The target was TsaE, a bacterial protein involved in making the tRNA modification threonylcarbamoyladenosine. The site comprised its N-terminal strand, the neighbouring strands and parts of two helices.

Target sequence: MMFSVVTSAPEQTWRVGEMLGKRLGAGDTLCLYGDLGAGKTSFSYGVALGLEVKERYITSPTFTFVNEYEGRVPFYHIDLYRLKGAEELESIGFEEYPGSDGVTVIEWAERAEDALPEERLSVYLTYVNENSREIGFLGEGDRYRKLIEELKQELKKAAG

The binder was a nanobody with this starting sequence: QVQLVESGGGLVQAGGSLRLSCAASGFIFGGVVMHWYRQAPGKEREWVAAILRRHKPKHYADSVKGRFTISRDNAKNTVYLQMNSLKPEDTAVYYCNVEYIDFDVEEIQYWGQGTQVTVSS

Here is the predicted structure of the unmutated complex.
Amino acid sequence: MMFSVVTSAPEQTWRVGEMLGKRLGAGDTLCLYGDLGAGKTSFSYGVALGLEVKERYITSPTFTFVNEYEGRVPFYHIDLYRLKGAEELESIGFEEYPGSDGVTVIEWAERAEDALPEERLSVYLTYVNENSREIGFLGEGDRYRKLIEELKQELKKAAG
Amino acid sequence: QVQLVESGGGLVQAGGSLRLSCAASGFIFGGVVMHWYRQAPGKEREWVAAILRRHKPKHYADSVKGRFTISRDNAKNTVYLQMNSLKPEDTAVYYCNVEYIDFDVEEIQYWGQGTQVTVSS
Repeated sequence: MMFSVVTSAPEQTWRVGEMLGKRLGAGDTLCLYGDLGAGKTSFSYGVALGLEVKERYITSPTFTFVNEYEGRVPFYHIDLYRLKGAEELESIGFEEYPGSDGVTVIEWAERAEDALPEERLSVYLTYVNENSREIGFLGEGDRYRKLIEELKQELKKAAG
Repeated sequence: QVQLVESGGGLVQAGGSLRLSCAASGFIFGGVVMHWYRQAPGKEREWVAAILRRHKPKHYADSVKGRFTISRDNAKNTVYLQMNSLKPEDTAVYYCNVEYIDFDVEEIQYWGQGTQVTVSS
């Protein structure tokens, strides 16, 4: 299942992330795709809000690869922008995060495509202009198909 | 105003192939999902395939996996559905659709007029 949301303000982009984050739980994996400036970090911030992450500020761990936070469940924020290959992926213990005790959000997930779980939620962000983004959702597996159907219905109510 | 125009339908024998085109005009967000749907006489409209125009993922209904391929030509604002190994049960009017939620307003949908595909046994 796939659907799209169009946002017209930066706040709306992380609000969509927040709505999604409120529906996430232990073991859930999100894979974020999009160019630099497409809104992946803003979306991730929204997810953290929905998970009730205690920290006020969330930054993409571009140099450290992984930041860990505590919310309703652990929140694992991963940024693979600088990933060089499979050996580096193993050295950071990537395999420990998807399907674990927390929610894993992976920016630049295409850098580790062969290591991603078969069942996952994929989020595709496209830059439109300073204020606007296009956000595509693809749910793979029954859990994620149901999750994005529920998100779609919630967004339709909020749009009214 | 956004308009979607399907073409490429026709009559074909079972086992044959057709390629459908959906030409878009007007403003369409490039990163939103585009769909193909079909409706056989007396049946409910069913989803067939989807593509994100600016991203890689494509998705197919189980009934068409391995036989149909969705693709795009962004320079022409056109989405294609290559239909191979056609079966009589593929007989339907095929519709192109753009669907997204505008956060401030409402669910937005654009539909083409449809193109008839008839597969004879």

All structures and outcomes here were computed, so each verdict reflects a predicted interface and not a measured affinity. Residues are numbered sequentially along each chain, not by an antibody scheme.

## Step 1: I101L

I101L, in CDR3, was predicted to impair binding. Like isoleucine, leucine packed against target F3, V5, K152, L155 and K156 and formed backbone hydrogen bonds with S4 and V6. Binder V32 lost contact with target E134, but the local contacts did not explain the decline.

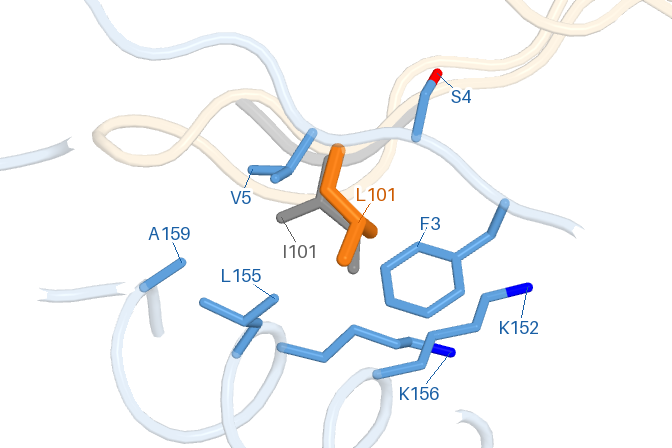
I101L near target F3, V5 and L155, with the old side chain gray, the new one orange and target residues blue. Dashes in these pictures mark polar contacts in a single prediction; only those that persist from model to model count as bonds in the text.

## Step 2: F29I, L52D, I101L

With F29I, L52D and I101L, one in each CDR, the modelled interaction became much weaker. The variant could not be placed reliably. Binder L52 had rested on target M2 and Y124, a nonpolar patch that probably suited aspartate poorly.

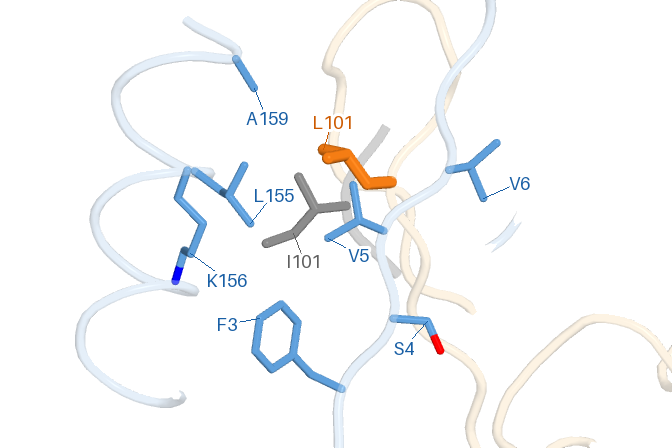
I101L near target F3, V5 and L155, with the variant overlaid on the earlier pose.

## Step 3: L52M, H55M, D104T

Combining L52M and H55M in CDR2 with D104T in CDR3 was predicted to impair binding severely. The resulting pose was uncertain. The substitutions may have cost the hydrogen bonds from binder H55 to target T126 and from binder D104 to target S8 and Q12.

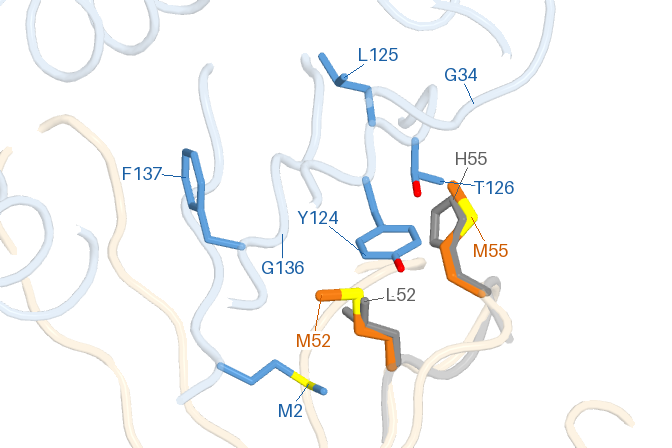
L52M and H55M near target M2, Y124 and T126.

## Step 4: P57R, F103G, D104E, V105I

P57R in CDR2, with F103G, D104E and V105I in CDR3, greatly weakened the modelled interaction. No dependable pose emerged. Binder P57 had touched target Y124, while binder F103 had paired its backbone with target V6. Removing a proline and adding a glycine may have loosened both loops.

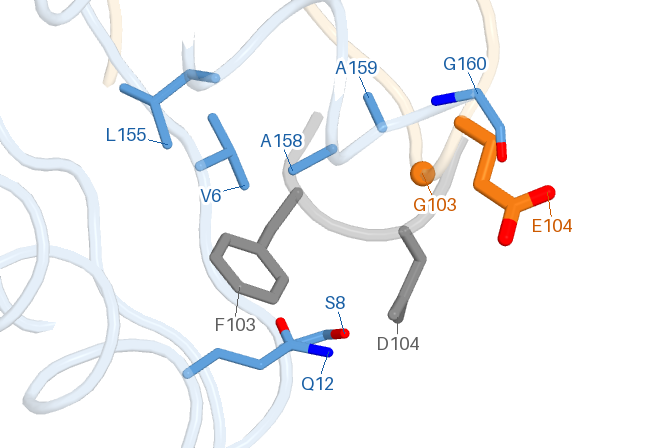
F103G and D104E near target V6, S8 and Q12, with the variant overlaid on the earlier pose.

## Step 5: F103V

F103V alone was predicted to improve binding, giving a new best design so far. Phenylalanine had spread across target T7, Q12, R15, V16 and L155. Valine kept the packing on T7 and Q12 and the backbone bond to V6, and added one to target G160. A compact, β-branched residue, well suited to strands, may have fitted this edge more comfortably despite touching less of it.

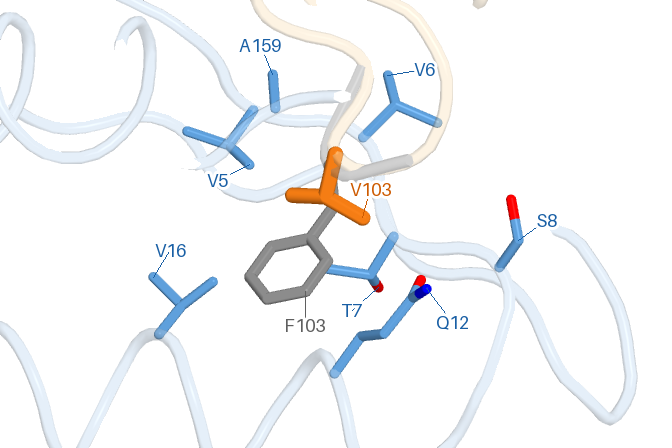
F103V near target V6, T7 and Q12.

## Step 6: L52F, D102V, V105R

The modelled interaction grew stronger with L52F, D102V and V105R, and all were carried forward. In CDR2, the phenylalanine ring retained target M2 and Y124 and reached G136, whose lack of a side chain plausibly left room for it. CDR3 positions 102 and 105 remained peripheral, while binder V103 gained packing on target V5 and a backbone hydrogen bond to Q12. The gain could not be assigned to one substitution.

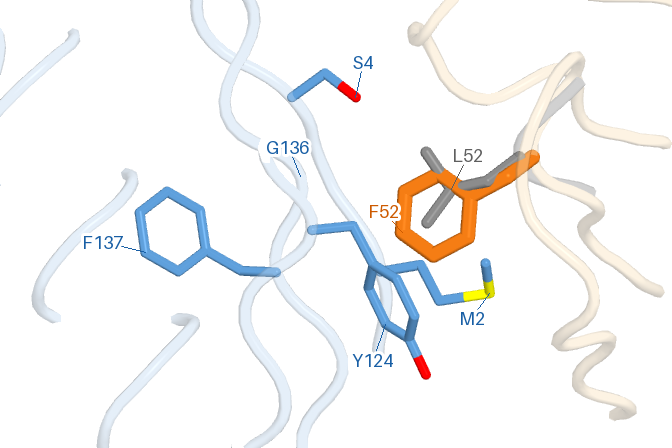
L52F near target M2, Y124 and G136.

## Step 7: V33M, Y100F, I101L

V33M in CDR1, with Y100F and I101L in CDR3, was predicted to impair binding sharply. Binder M33 still lay against target M2 and F3 but lost the backbone hydrogen bond to S4, and binder H59 lost its bond to target M1. The two CDR3 positions kept their contacts. The longer methionine may have displaced CDR1.

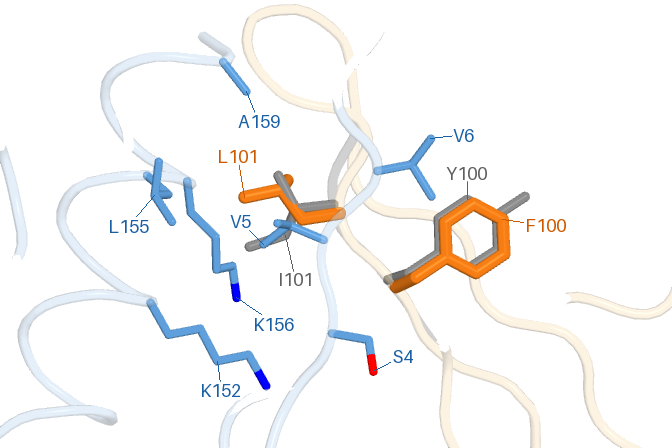
I101L and Y100F near target S4, V5 and V6.

## Step 8: H55K, I101L, V103A

H55K, I101L and V103A made the modelled interaction far weaker. Lysine exchanged histidine's contacts with target Y124 and T126 for a hydrogen bond to the L125 backbone. Alanine stayed paired with target V6 but no longer reached V5 or V16. Reduced packing in both loops was a plausible cause.

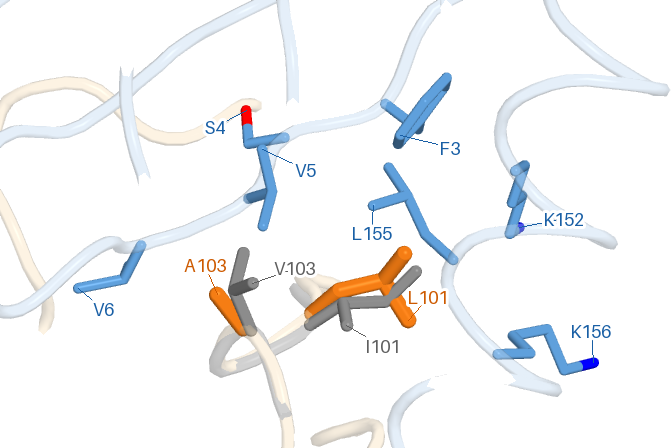
I101L and V103A near target V5, V6 and L155.

## Step 9: G30V, I101M, V102F, D104S

Predicted binding fell steeply with G30V, I101M, V102F and D104S. In CDR1, position 30 lost its backbone bond to target E134, and binder F29 lost its packing. In CDR3, methionine gave up pairing with target S4, while serine lacked aspartate's hydrogen bond to target Q12 and salt bridge with R15. New contact between binder F102 and target V6 evidently did not compensate.

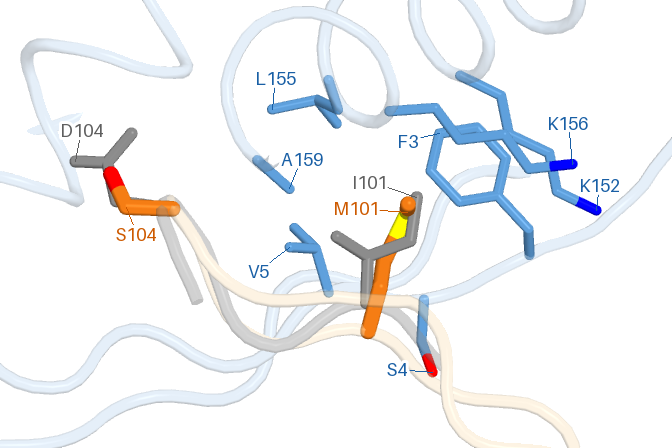
I101M and D104S with target S4, L155 and A159.

## Step 10: I101L

Tried alone on the best design so far, I101L again weakened the modelled interaction. Leucine added packing on target F3 and K152, but binder H59 lost its bond to target M1 and binder V103 left target V16. The different branching may have shifted the nanobody's seating.

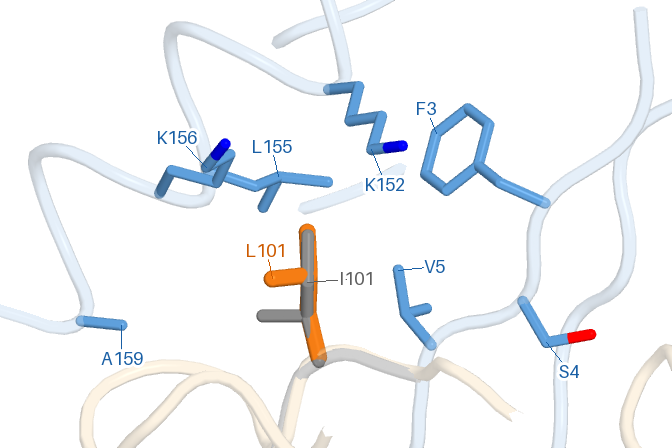
I101L near target F3, K152 and L155.

## Step 11: G31K, F52Y, Y100I, V103N

G31K, F52Y, Y100I and V103N were together predicted to impair binding heavily. Without a trustworthy pose, the cause remained open. Lysine may have disturbed the backbone bond from binder G31 to target E134, and polar asparagine may have suited target V5 and V16 poorly.

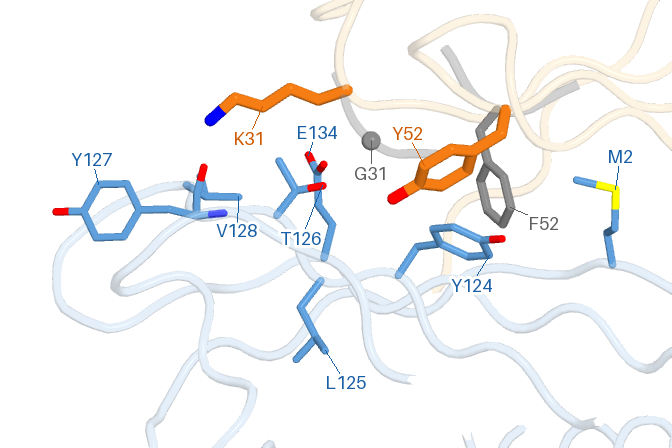
F52Y and G31K near target Y124, T126 and E134, with the variant overlaid on the earlier pose.

## Step 12: G30S, F52Y, R105Y

The modelled interaction weakened markedly with G30S, F52Y and R105Y. Serine lost glycine's backbone bond to target E134. Binder Y52 left target M2 and hydrogen-bonded to T126, which lost its bond with binder H55, so the added hydroxyl may merely have competed for a partner. Binder position 105 stayed marginal.

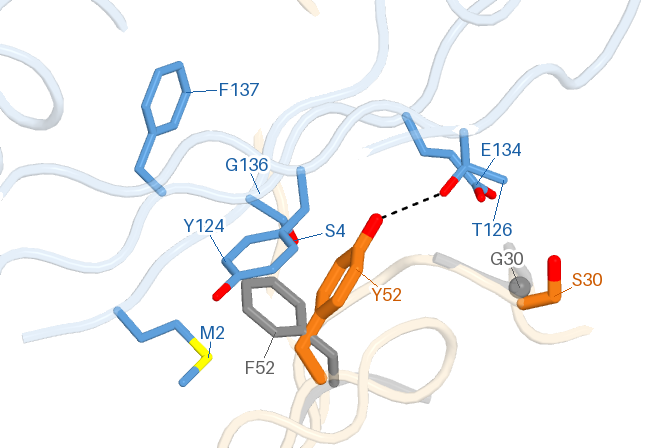
F52Y and G30S near target M2, T126 and E134.

## Step 13: G30D, Y100R, V103I

G30D, Y100R and V103I were predicted to impair binding. Aspartate touched target V128 but lost the bond to E134, perhaps through charge repulsion, and binder F29 lost its packing. Arginine abandoned tyrosine's contacts with target S4 and V6, while isoleucine stayed paired with V6. New backbone bonds from binder R105 and E106 to target A159 apparently fell short of offsetting the losses.

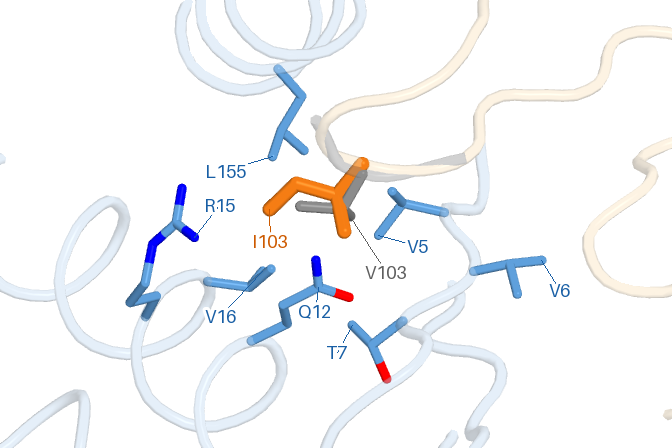
V103I near target V6, T7 and Q12.

## Step 14: E107Y

E107Y, in CDR3, left predicted binding essentially unchanged and was not kept. Tyrosine lost the salt bridge with target K156 but still packed against it. That charge pair therefore seemed dispensable, perhaps because a ring can lie along lysine's hydrocarbon stem.

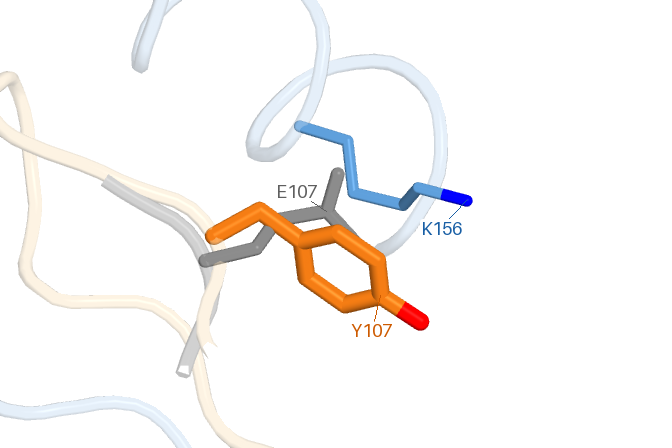
E107Y beside target K156.

## Step 15: G31P, V33T, D104M, E106D

A much weaker modelled interaction followed G31P, V33T, D104M and E106D. Proline, which has no backbone NH, lost the bond to target E134, and binder F29 again lost its packing. Threonine traded nonpolar contact with target M2 and F3 for hydrogen bonds to S4 and E134. Methionine could not reproduce aspartate's polar links to target Q12 and R15, and binder position 106 stayed at the rim.

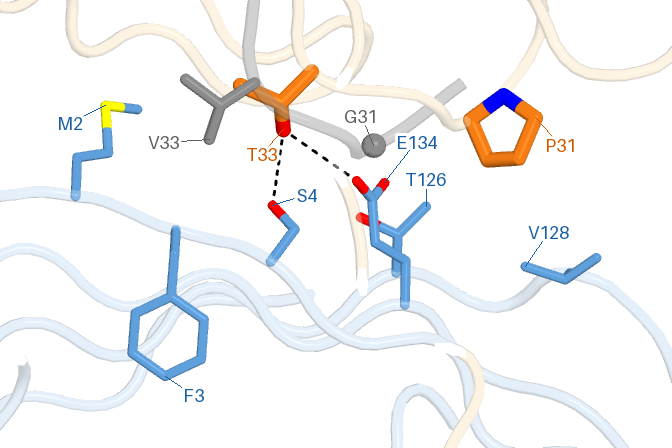
V33T and G31P near target M2, S4 and E134.

## Step 16: V32T, H55F, I101L, E107Y

V32T, H55F, I101L and E107Y were predicted to improve binding, and this variant became the best design so far. Binder F55 gave up histidine's hydrogen bond but lay across target Y124, L125, T126, E134 and G136. Binder R54 gained a salt bridge with target E134, and binder T32 a backbone bond to target S4. Meanwhile, binder L101 lost its pairing with target S4, and binder F29 its packing.

Alone, I101L had been unfavourable and E107Y neutral. This pointed to H55F, V32T or a cooperative effect, though none was isolated.

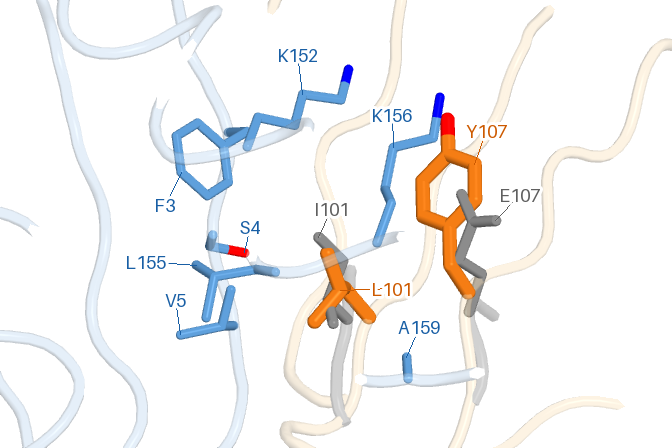
I101L and E107Y near target V5, L155 and K156.

## Step 17: G31P, P57V, E106G

With G31P, P57V and E106G, the modelled interaction became weaker. Binder P31 made no lasting contact, V57 still touched target Y124, and binder G106 only grazed target A159. The losses lay elsewhere in CDR2, where F52, R54 and F55 stopped packing on target S4, E134 and T126, respectively. The loop appeared to have shifted.

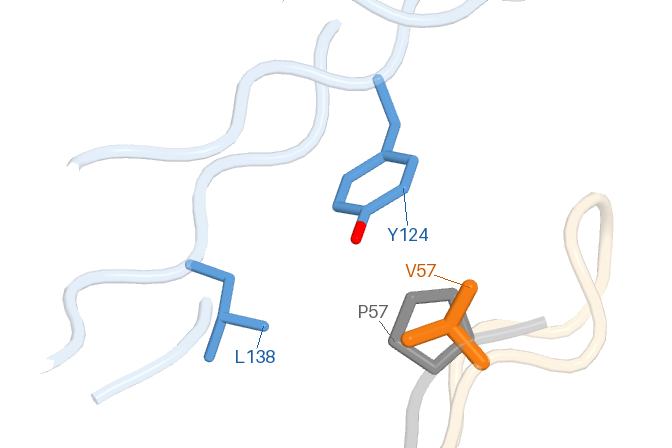
P57V near target Y124 and L138.

## Step 18: E106G

E106G by itself was predicted to impair binding. Both residues merely brushed target A159, yet binder R54 lost its salt bridge with target E134 and binder F52 left target S4, despite new contacts in CDR1 and CDR3. The effect was probably indirect, perhaps through a more flexible CDR3.

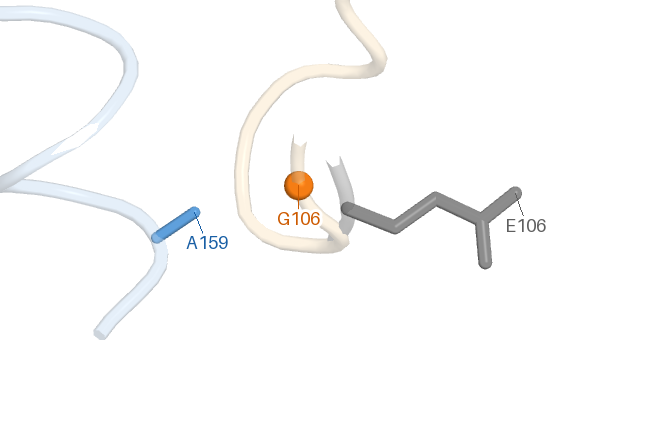
E106G beside target A159.

## What the target favoured

The best design overall came from step 16, with predicted binding far stronger than at the start. It carried V32T, L52F, H55F, I101L, D102V, F103V, V105R and E107Y.

Final sequence: QVQLVESGGGLVQAGGSLRLSCAASGFIFGGTVMHWYRQAPGKEREWVAAIFRRFKPKHYADSVKGRFTISRDNAKNTVYLQMNSLKPEDTAVYYCNVEYLVVDREYIQYWGQGTQVTVSS

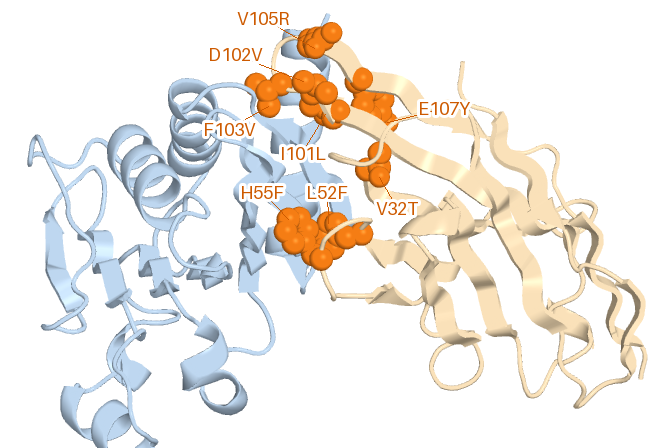
The final complex, with the target pale blue, the binder pale orange and side chains changed from the start as orange spheres.

The predictions favoured a CDR3 paired with the target's N-terminal strand at V6, using a branched aliphatic residue at binder position 101 and a compact valine at 103. Whether leucine could replace isoleucine at 101 appeared to depend on the accompanying substitutions. Acidic binder residues E99 and D104 met target K152 and R15, while either glutamate or tyrosine served at binder position 107.

On the neighbouring strands, the favoured design placed phenylalanines at binder positions 52 and 55 over target Y124 and G136, with binder R54 opposite target E134. In CDR1, T32 bonded through its backbone to target S4, and nonpolar V33 covered target M2 and F3.

The predictions argued against glycine at binder position 106. Less certainly, because these substitutions came in groups, they also disfavoured replacing binder G30, G31, V33 or D104, or adding polar groups at positions 52 and 103.